The target is a bacterial lysozyme inhibitor LprI-like N-terminal domain-containing protein, with the sequence: MKYLMFIFLIAMVPVHAQDQTAQYRACNEKASTQAELNICASEEAARTDNELNKIYGKLLLQAANQDGAVVKIRFAERAWVTYRDAYIDAMYPADDKHAEYGSMYSMEVDLLRSKITQRQILALRELLQQFGA

The starting design is a 78-residue minibinder: MDEIDKEDRLLIGEALERYFDANPDAPPLDLDPDDANGPLSRSEIDFFRRALDYLYRRGEIDADTYAKILDLLERRRR

This is the structural model for those sequences.
Amino acid sequence: MKYLMFIFLIAMVPVHAQDQTAQYRACNEKASTQAELNICASEEAARTDNELNKIYGKLLLQAANQDGAVVKIRFAERAWVTYRDAYIDAMYPADDKHAEYGSMYSMEVDLLRSKITQRQILALRELLQQFGA
Amino acid sequence: MDEIDKEDRLLIGEALERYFDANPDAPPLDLDPDDANGPLSRSEIDFFRRALDYLYRRGEIDADTYAKILDLLERRRR
Repeated sequence: MKYLMFIFLIAMVPVHAQDQTAQYRACNEKASTQAELNICASEEAARTDNELNKIYGKLLLQAANQDGAVVKIRFAERAWVTYRDAYIDAMYPADDKHAEYGSMYSMEVDLLRSKITQRQILALRELLQQFGA
Repeated sequence: MDEIDKEDRLLIGEALERYFDANPDAPPLDLDPDDANGPLSRSEIDFFRRALDYLYRRGEIDADTYAKILDLLERRRR
């Protein structure tokens, strides 16, 4: 009994947990309304935004020692913001978002933005290693 | 020209981690600064300074370290 319960608990940590924080999952577990679920998603997106800001700041500091690198990094990050917003708009193309997508719209956008932003965080960490090695 | 060395970059990075953890609504880094053609912009230096201020006011870095790092950041501005 105890041995089987231990194995079962280990198996209950799914791979997709790496894409969402424990704070988001705990928030979702306690939420009972769509408004509460929207708040959980908004907080998760804010955490991802803050992580992006921190890694981008660190990257600028590292690149500041190399002439011209900071200017090119700013341009690349601005291009990425344009890409992110265009991709989200392509996923939710209707003019009247709430009429078409309902009360879940803000949650869906925040989770998508967080997912795209996590990929950019990884890309910036790779670039940081290029300047920091 | 003086580089921002690894130890100073790590300290600023730690300040950023601590500052945003304690202040999740802190102003983000400006991605479209007025002086975007230089090495570091005023808004970028202010972003780092706010995090350093947080550690300095807590007594976690001393005045000589704080002043040295701010001077290094300002030297990277044009």

The site lies on the target's helices. Tyr56, Gly57, Leu60, Leu61 and Ala64 form a largely nonpolar patch, accompanied by polar side chains and by the positive charges of Lys54, Lys58, Arg74 and Arg78. The binder meets this surface with its helices and loops. All structures and binding outcomes here are computed predictions, not measurements.

The first candidate is R9L+E44Q+F48Y. In the starting design, Arg9 touches target Leu61 and hydrogen-bonds to Gln62, Glu44 meets target Leu60 and forms a salt bridge with Arg74, and Phe48 covers target Gly57 and Leu61. The candidate scores far below the start, which remains the running best. No reliable pose emerges. Losing the salt bridge or burying a hydroxyl could each be costly, but the effects cannot be separated.

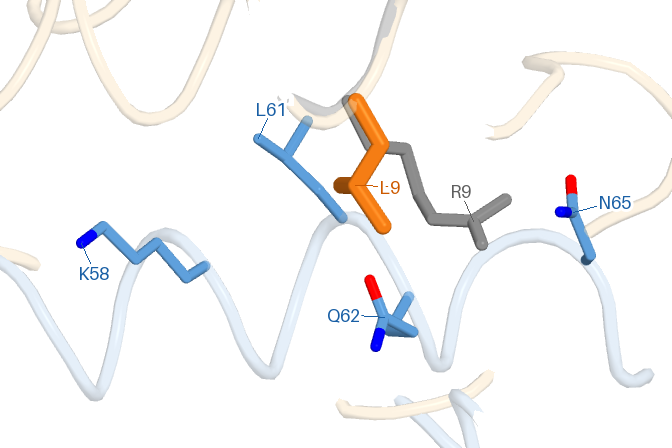
R9L laid onto the earlier pose, with the old side chain in gray, the new one in orange and target Lys58, Leu61, Gln62 and Asn65 in blue. Only one of the repeated predictions is pictured each time, with dashes for its possible hydrogen bonds; the text counts only contacts that most of the models share.

I4V+F20W+D32N replaces Ile4, whose backbone hydrogen-bonds to target Asn65; Phe20, which rests on target Asn50 and Lys54; and Asp32, which pairs with target Arg78. It scores below the running best. Val4 keeps the backbone bond and Trp20 additionally reaches target Asn53, but Asn32 only grazes Arg78. The missing charge may be responsible, or the bulkier ring may disturb its neighbours, since binder Phe47 leaves Asn53.

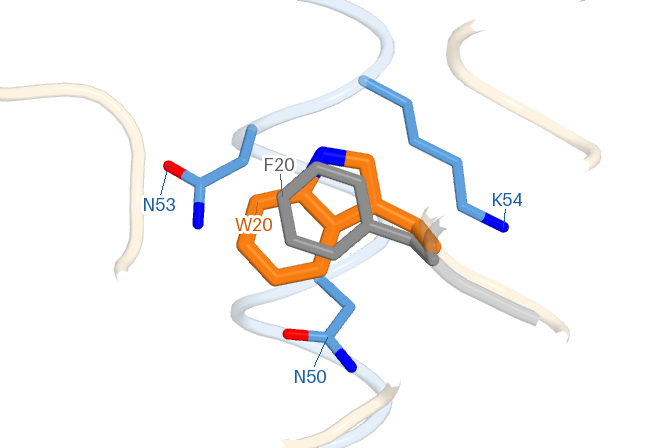
F20W beside target Asn50, Asn53 and Lys54.

F47L changes a ring on the binder's second helix that leans on target Asn53. This candidate scores about level with the running best and is not kept. Leu47 hardly reaches Asn53, but binder Phe20 now touches it and binder Leu16 meets target Gly57, so gains may offset losses.

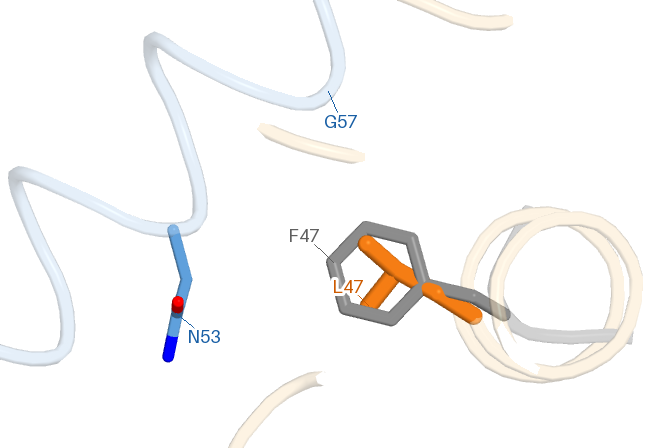
F47L with target Asn53 and Gly57.

P33D replaces a loop proline lying against target Arg74. It scores above the running best and is carried forward. Asp33 itself has no lasting target contact. Binder Leu31 gains a backbone hydrogen bond to target Arg78 and binder Leu16 and Phe20 add packing, while the loop gives up the Asp32 salt bridge and the backbone bonds from Ala36 and Gly38 to target Arg74. Removing proline probably lets the loop resettle, and an added negative charge may suit the nearby arginines.

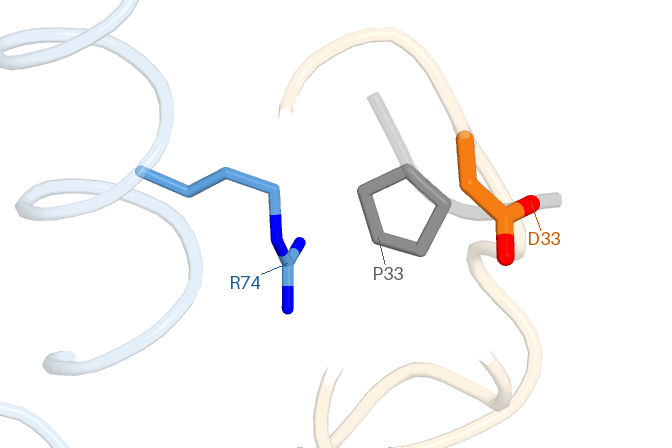
P33D near target Arg74.

F48I alters the ring that now spans target Gly57, Leu60 and Leu61. The result scores below the running best. Of these contacts, Ile48 retains only Leu61. Glycine leaves room on a helix surface for an incoming side chain, and isoleucine, branched close to its backbone, seems poorly shaped to fill it.

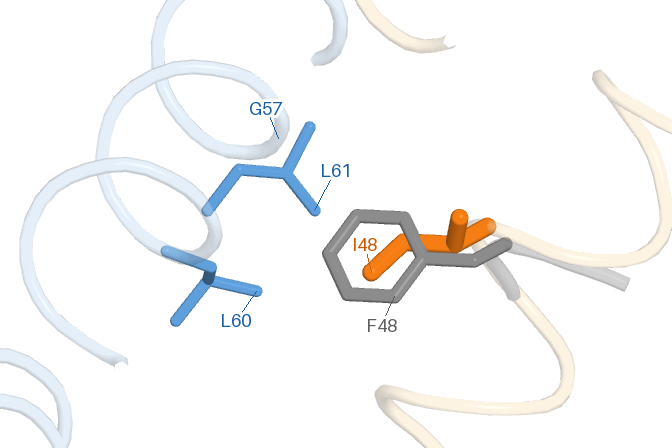
F48I opposite target Gly57, Leu60 and Leu61.

L31G removes a loop side chain that sits against target Tyr56 and Glu77. It scores below the running best. Gly31 preserves the backbone bond to target Arg78 but loses the packing, which suggests that the leucine side chain helps anchor the loop. Glycine's flexibility may add to the cost.

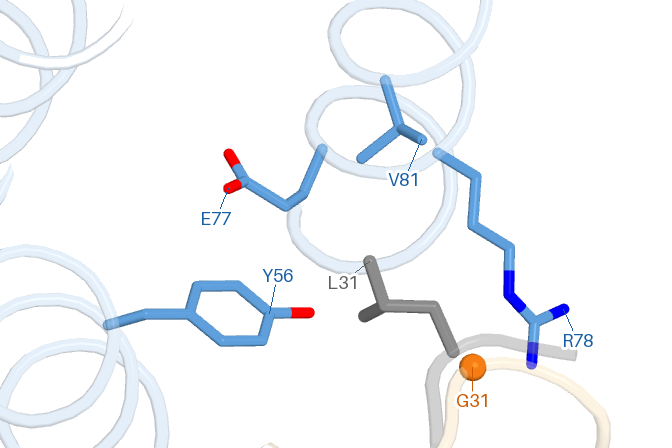
L31G with target Tyr56, Glu77, Arg78 and Val81.

R9I+I12F+L31A changes Arg9, at target Leu61 and Gln62; Ile12, also on Leu61; and Leu31, at target Tyr56, Glu77 and Arg78. The combination scores far below the running best, and the binder cannot be placed with confidence. Shortening Leu31 plausibly contributes, given the result with glycine, but crowding by Phe12 or loss of the polar group at position 9 may also matter.

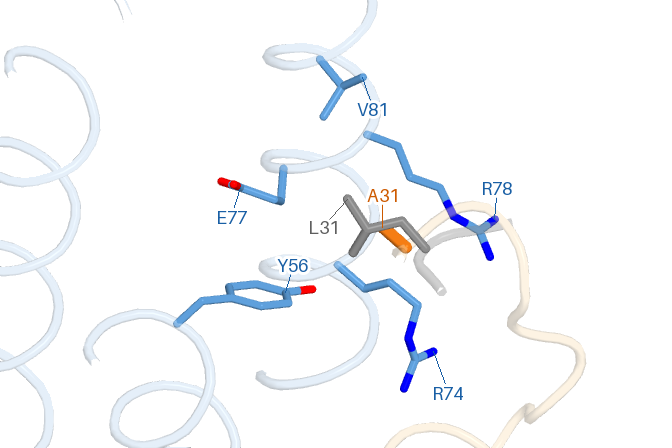
L31A among target Tyr56, Arg74, Glu77 and Arg78.

R9Q alone replaces the arginine that touches target Leu61 and hydrogen-bonds to Gln62. It scores roughly even with the running best, so arginine stays. Gln9 contacts both residues and hydrogen-bonds to the backbone of Leu61. A positive charge appears unnecessary here when a long polar side chain remains.

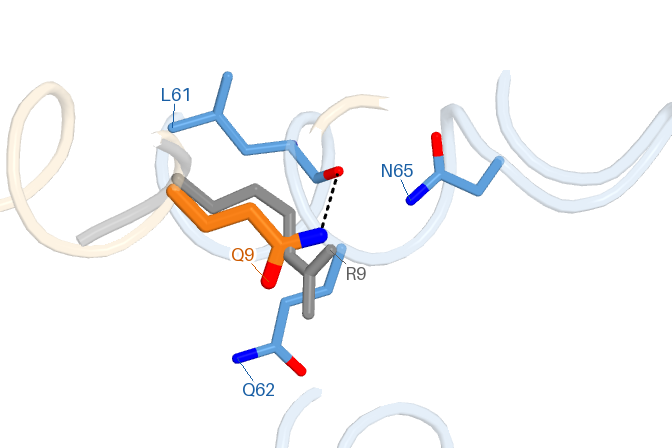
R9Q beside target Leu61, Gln62 and Asn65.

E17W acts on the binder's first helix, where Glu17 forms salt bridges with target Lys54 and Lys58. This candidate scores far below the running best. Trp17 lies against both lysines and reaches target Ile55, yet has no charge to pair with them. The extra nonpolar contact apparently cannot make up for the salt bridges.

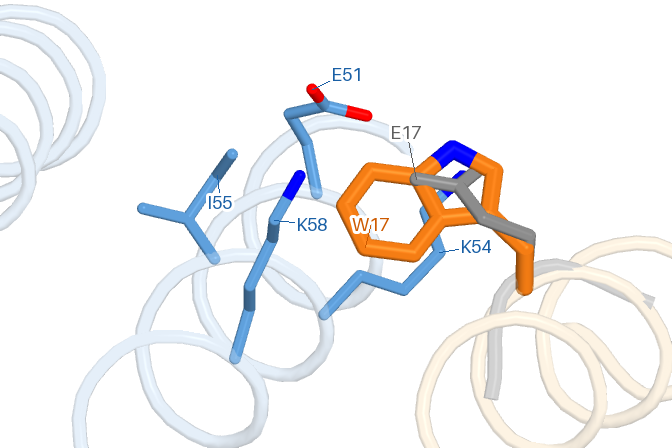
E17W with target Glu51, Lys54, Ile55 and Lys58.

In R9V+L29K+L40P, the outgoing residues are Arg9 at target Leu61 and Gln62, Leu29 on target Tyr56, and Leu40 on target Val70. It scores far below the running best and yields no trustworthy pose. Lysine adds positive charge near a basic surface, proline restricts the loop, and valine has no hydrogen-bonding side chain; any of these could be the cause.

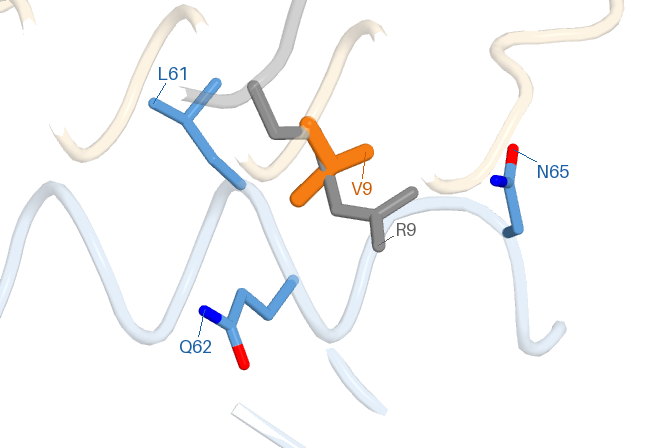
R9V laid onto the earlier pose, near target Leu61, Gln62 and Asn65.

R9Q+E17D+R76K changes Arg9 at target Leu61 and Gln62, Glu17 between target Lys54 and Lys58, and Arg76, which hydrogen-bonds to the backbone of target Ala64. The candidate scores above the running best, and all three substitutions join P33D. Gln9 touches Gln62, while Asp17 touches Lys54 and keeps the salt bridge to Lys58. Lys76 retains the backbone bond, nestles against Ala64 and adds a hydrogen bond to target Asn65; binder Leu40 also reaches Ala64. Since R9Q alone makes little difference, the gain probably involves the other substitutions or the combination.

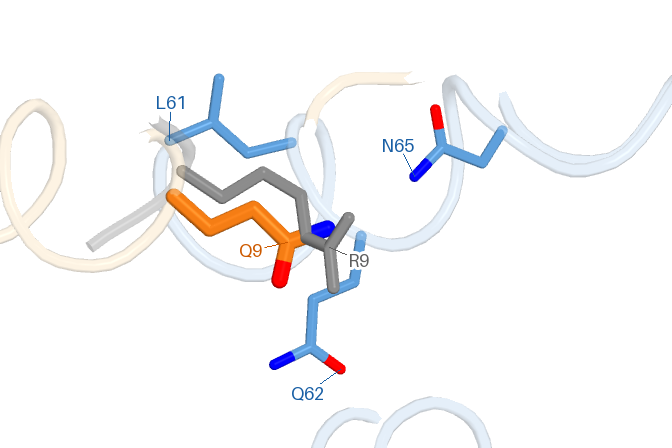
R9Q with target Leu61, Gln62 and Asn65.

I12L+F20W+K76N replaces Ile12 on target Leu61, Phe20 across target Asn50, Asn53 and Lys54, and Lys76 at target Ala64 and Asn65. It scores far below the running best. Leu12 still meets Leu61, but Trp20 misses Asn53, Asn76 has no stable partner, and binder Leu40 and Glu44 lose packing. Asparagine may be too short at position 76, although tryptophan at 20 is also suspect, appearing in a second candidate that falls short.

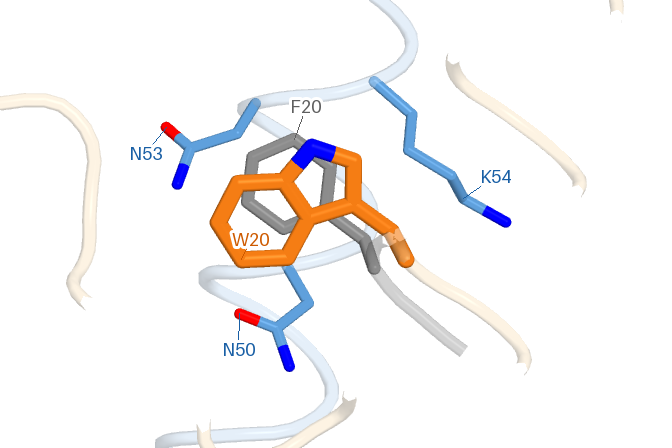
F20W opposite target Asn50, Asn53 and Lys54.

I12F+D33E+D34F involves Ile12 on target Leu61, Asp33, which only brushes target Arg78, and Asp34, which now forms a salt bridge with that arginine. This set scores far below the running best, with no dependable pose to inspect. The lost charge at 34 and an oversized ring at 12 are both plausible explanations.

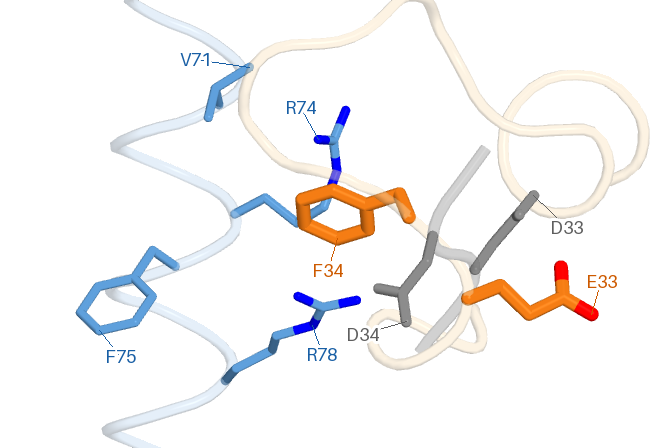
D33E+D34F laid onto the earlier pose, near target Val71, Arg74, Phe75 and Arg78.

I4V+D17M+L29H changes Ile4, backbone-bonded to target Asn65; Asp17, at target Lys54 and Lys58; and Leu29, on target Tyr56. It scores far below the running best, and its placement is uncertain. Methionine removes the acid at 17, as tryptophan does, which makes it a likely contributor, though the more polar histidine at 29 may share the blame.

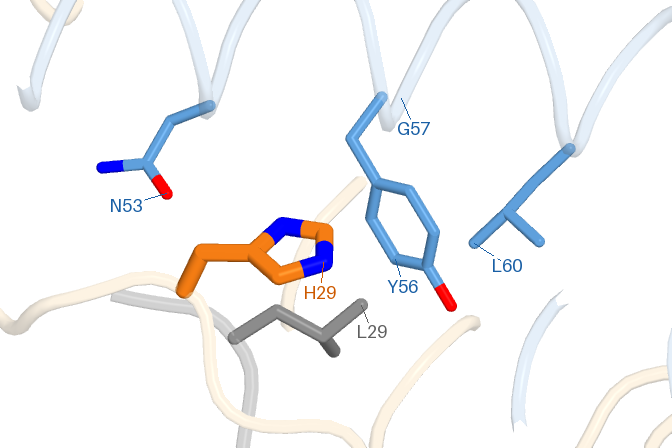
L29H laid onto the earlier pose, with target Asn53, Tyr56, Gly57 and Leu60.

E3T+L31D+P39L replaces Glu3 against target Asn65, Leu31 against target Tyr56, Glu77 and Arg78, and Pro39, whose backbone bonds to target Arg74. The candidate scores below the running best. Leu39 keeps that bond, but Thr3 and Asp31 make only glancing contacts, and binder Asp34 loses its salt bridge. An acid at 31 seems no replacement for leucine's packing, even beside an arginine, though its effect is not isolated.

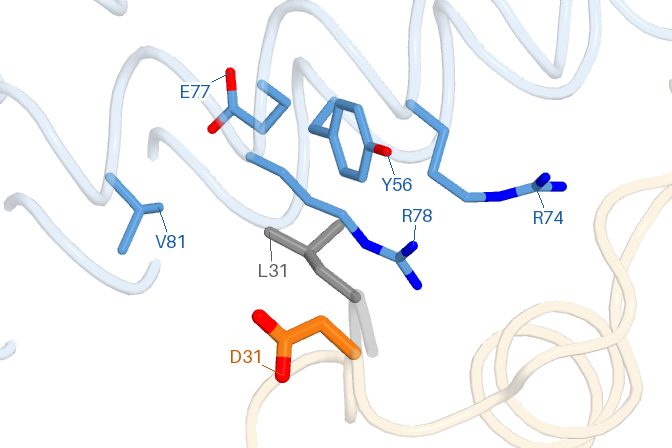
L31D among target Tyr56, Arg74, Glu77 and Arg78.

D25N neutralizes a loop residue with no regular target contact. It scores about the same as the running best and is not adopted. Asn25 also stays clear of the target, so charge at this position probably matters little.

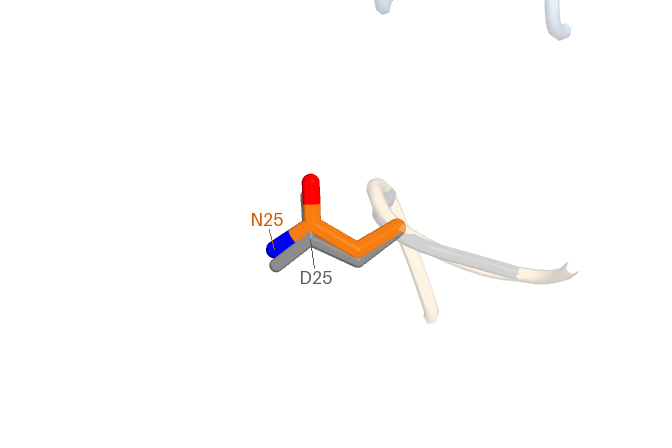
D25N with the old binder laid onto the new pose and no target residue near enough to draw.

L29A+S43A+F48L changes Leu29 on target Tyr56, Ser43, which has no consistent target partner, and Phe48 on target Gly57 and Leu61. It scores above the running best and takes its place. Ala29 and Leu48 keep those contacts, and Ala43 remains off the interface. Binder Phe47 now reaches target Gly57 and Leu60, and binder Leu16 meets target Lys58, although binder Pro39 loses its backbone bond. The smaller side chains may let their neighbours settle closer, with leucine at 48 covering Gly57 where isoleucine does not. No single substitution can be credited.

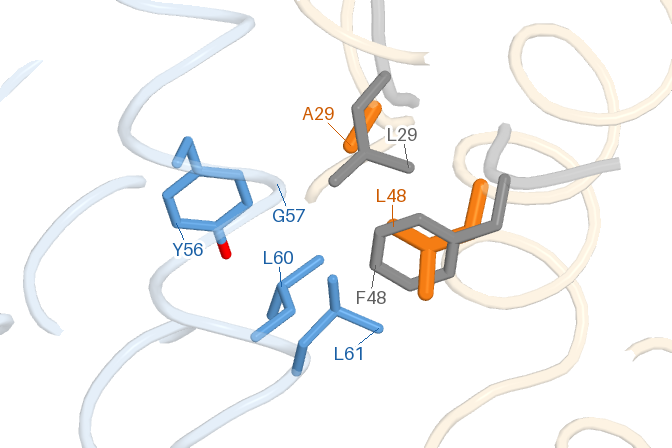
L29A+F48L with target Tyr56, Gly57, Leu60 and Leu61.

L31A+D34P+K76A replaces Leu31 at target Tyr56, Glu77 and Arg78; Asp34, now paired with both target Arg74 and Arg78; and Lys76, hydrogen-bonded to target Ala64 and Asn65. It scores far below the running best. Ala31 holds only its backbone bond, Pro34 and Ala76 have no persistent contacts, and binder Asp32 loses its salt bridge to Arg78. The drop likely reflects several anchors weakening together.

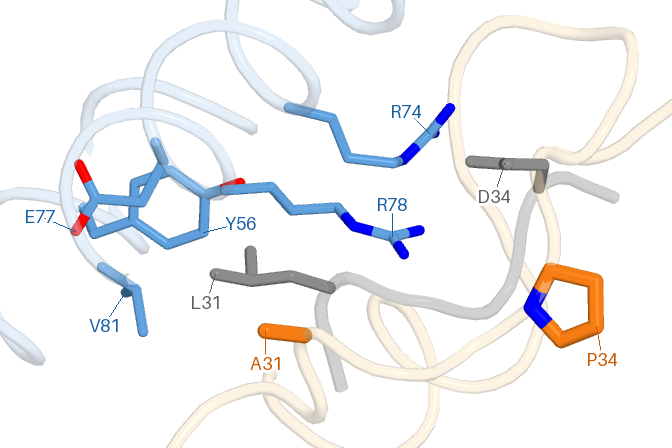
L31A+D34P near target Tyr56, Arg74, Glu77 and Arg78.

The best design overall carries R9Q+E17D+L29A+P33D+S43A+F48L+R76K. It scores far above the start and has a confidently predicted interface. Its sequence is: MDEIDKEDQLLIGEALDRYFDANPDAPPADLDDDDANGPLSRAEIDFLRRALDYLYRRGEIDADTYAKILDLLERKRR

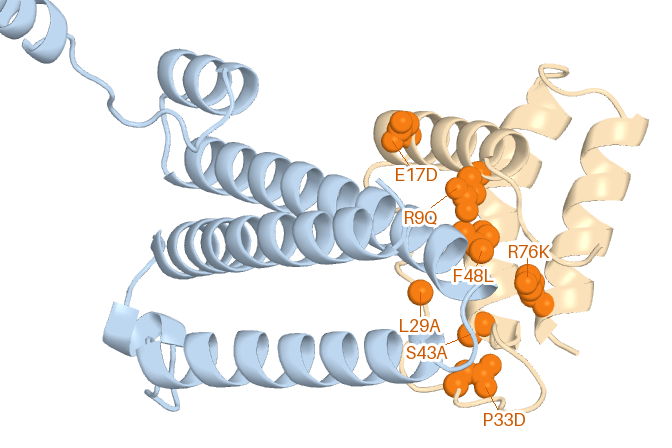
The whole final complex, with the target in pale blue, the binder in pale orange and the side chains that differ from the start as orange spheres.

Against this target, the predictions favor a fitted nonpolar centre flanked by acids. Binder Ile12, Leu16, Phe47 and Leu48 cover the patch around target Gly57, Leu60 and Leu61, while binder Leu40 meets target Ala64 and Val70. Position 48 accommodates leucine or phenylalanine better than isoleucine. Binder Leu31 is favored against target Tyr56, Glu77 and Arg78, whereas alanine suffices at binder position 29.

Negative charge appears most useful close to the target's basic side chains. Binder Asp17 and Asp21 pair with target Lys58 and Lys54 respectively, and binder Asp32 and Asp34 serve the target's Arg74 and Arg78 region, with aspartate preferred to proline between them. Long polar side chains suit the remaining edge: glutamine or arginine at binder position 9 for target Gln62, and lysine or arginine at 76 for the backbone of target Ala64.

The clearest things to avoid for predicted binding are exchanging the acid at 17 for a bulky neutral residue, stripping the side chain from 31, and placing isoleucine at 48. Nonpolar residues at 9, phenylalanine at 12, tryptophan at 20, lysine or histidine at 29, loss of the acid at 34 and short side chains at 76 also look unfavorable, although that evidence comes only from combined substitutions.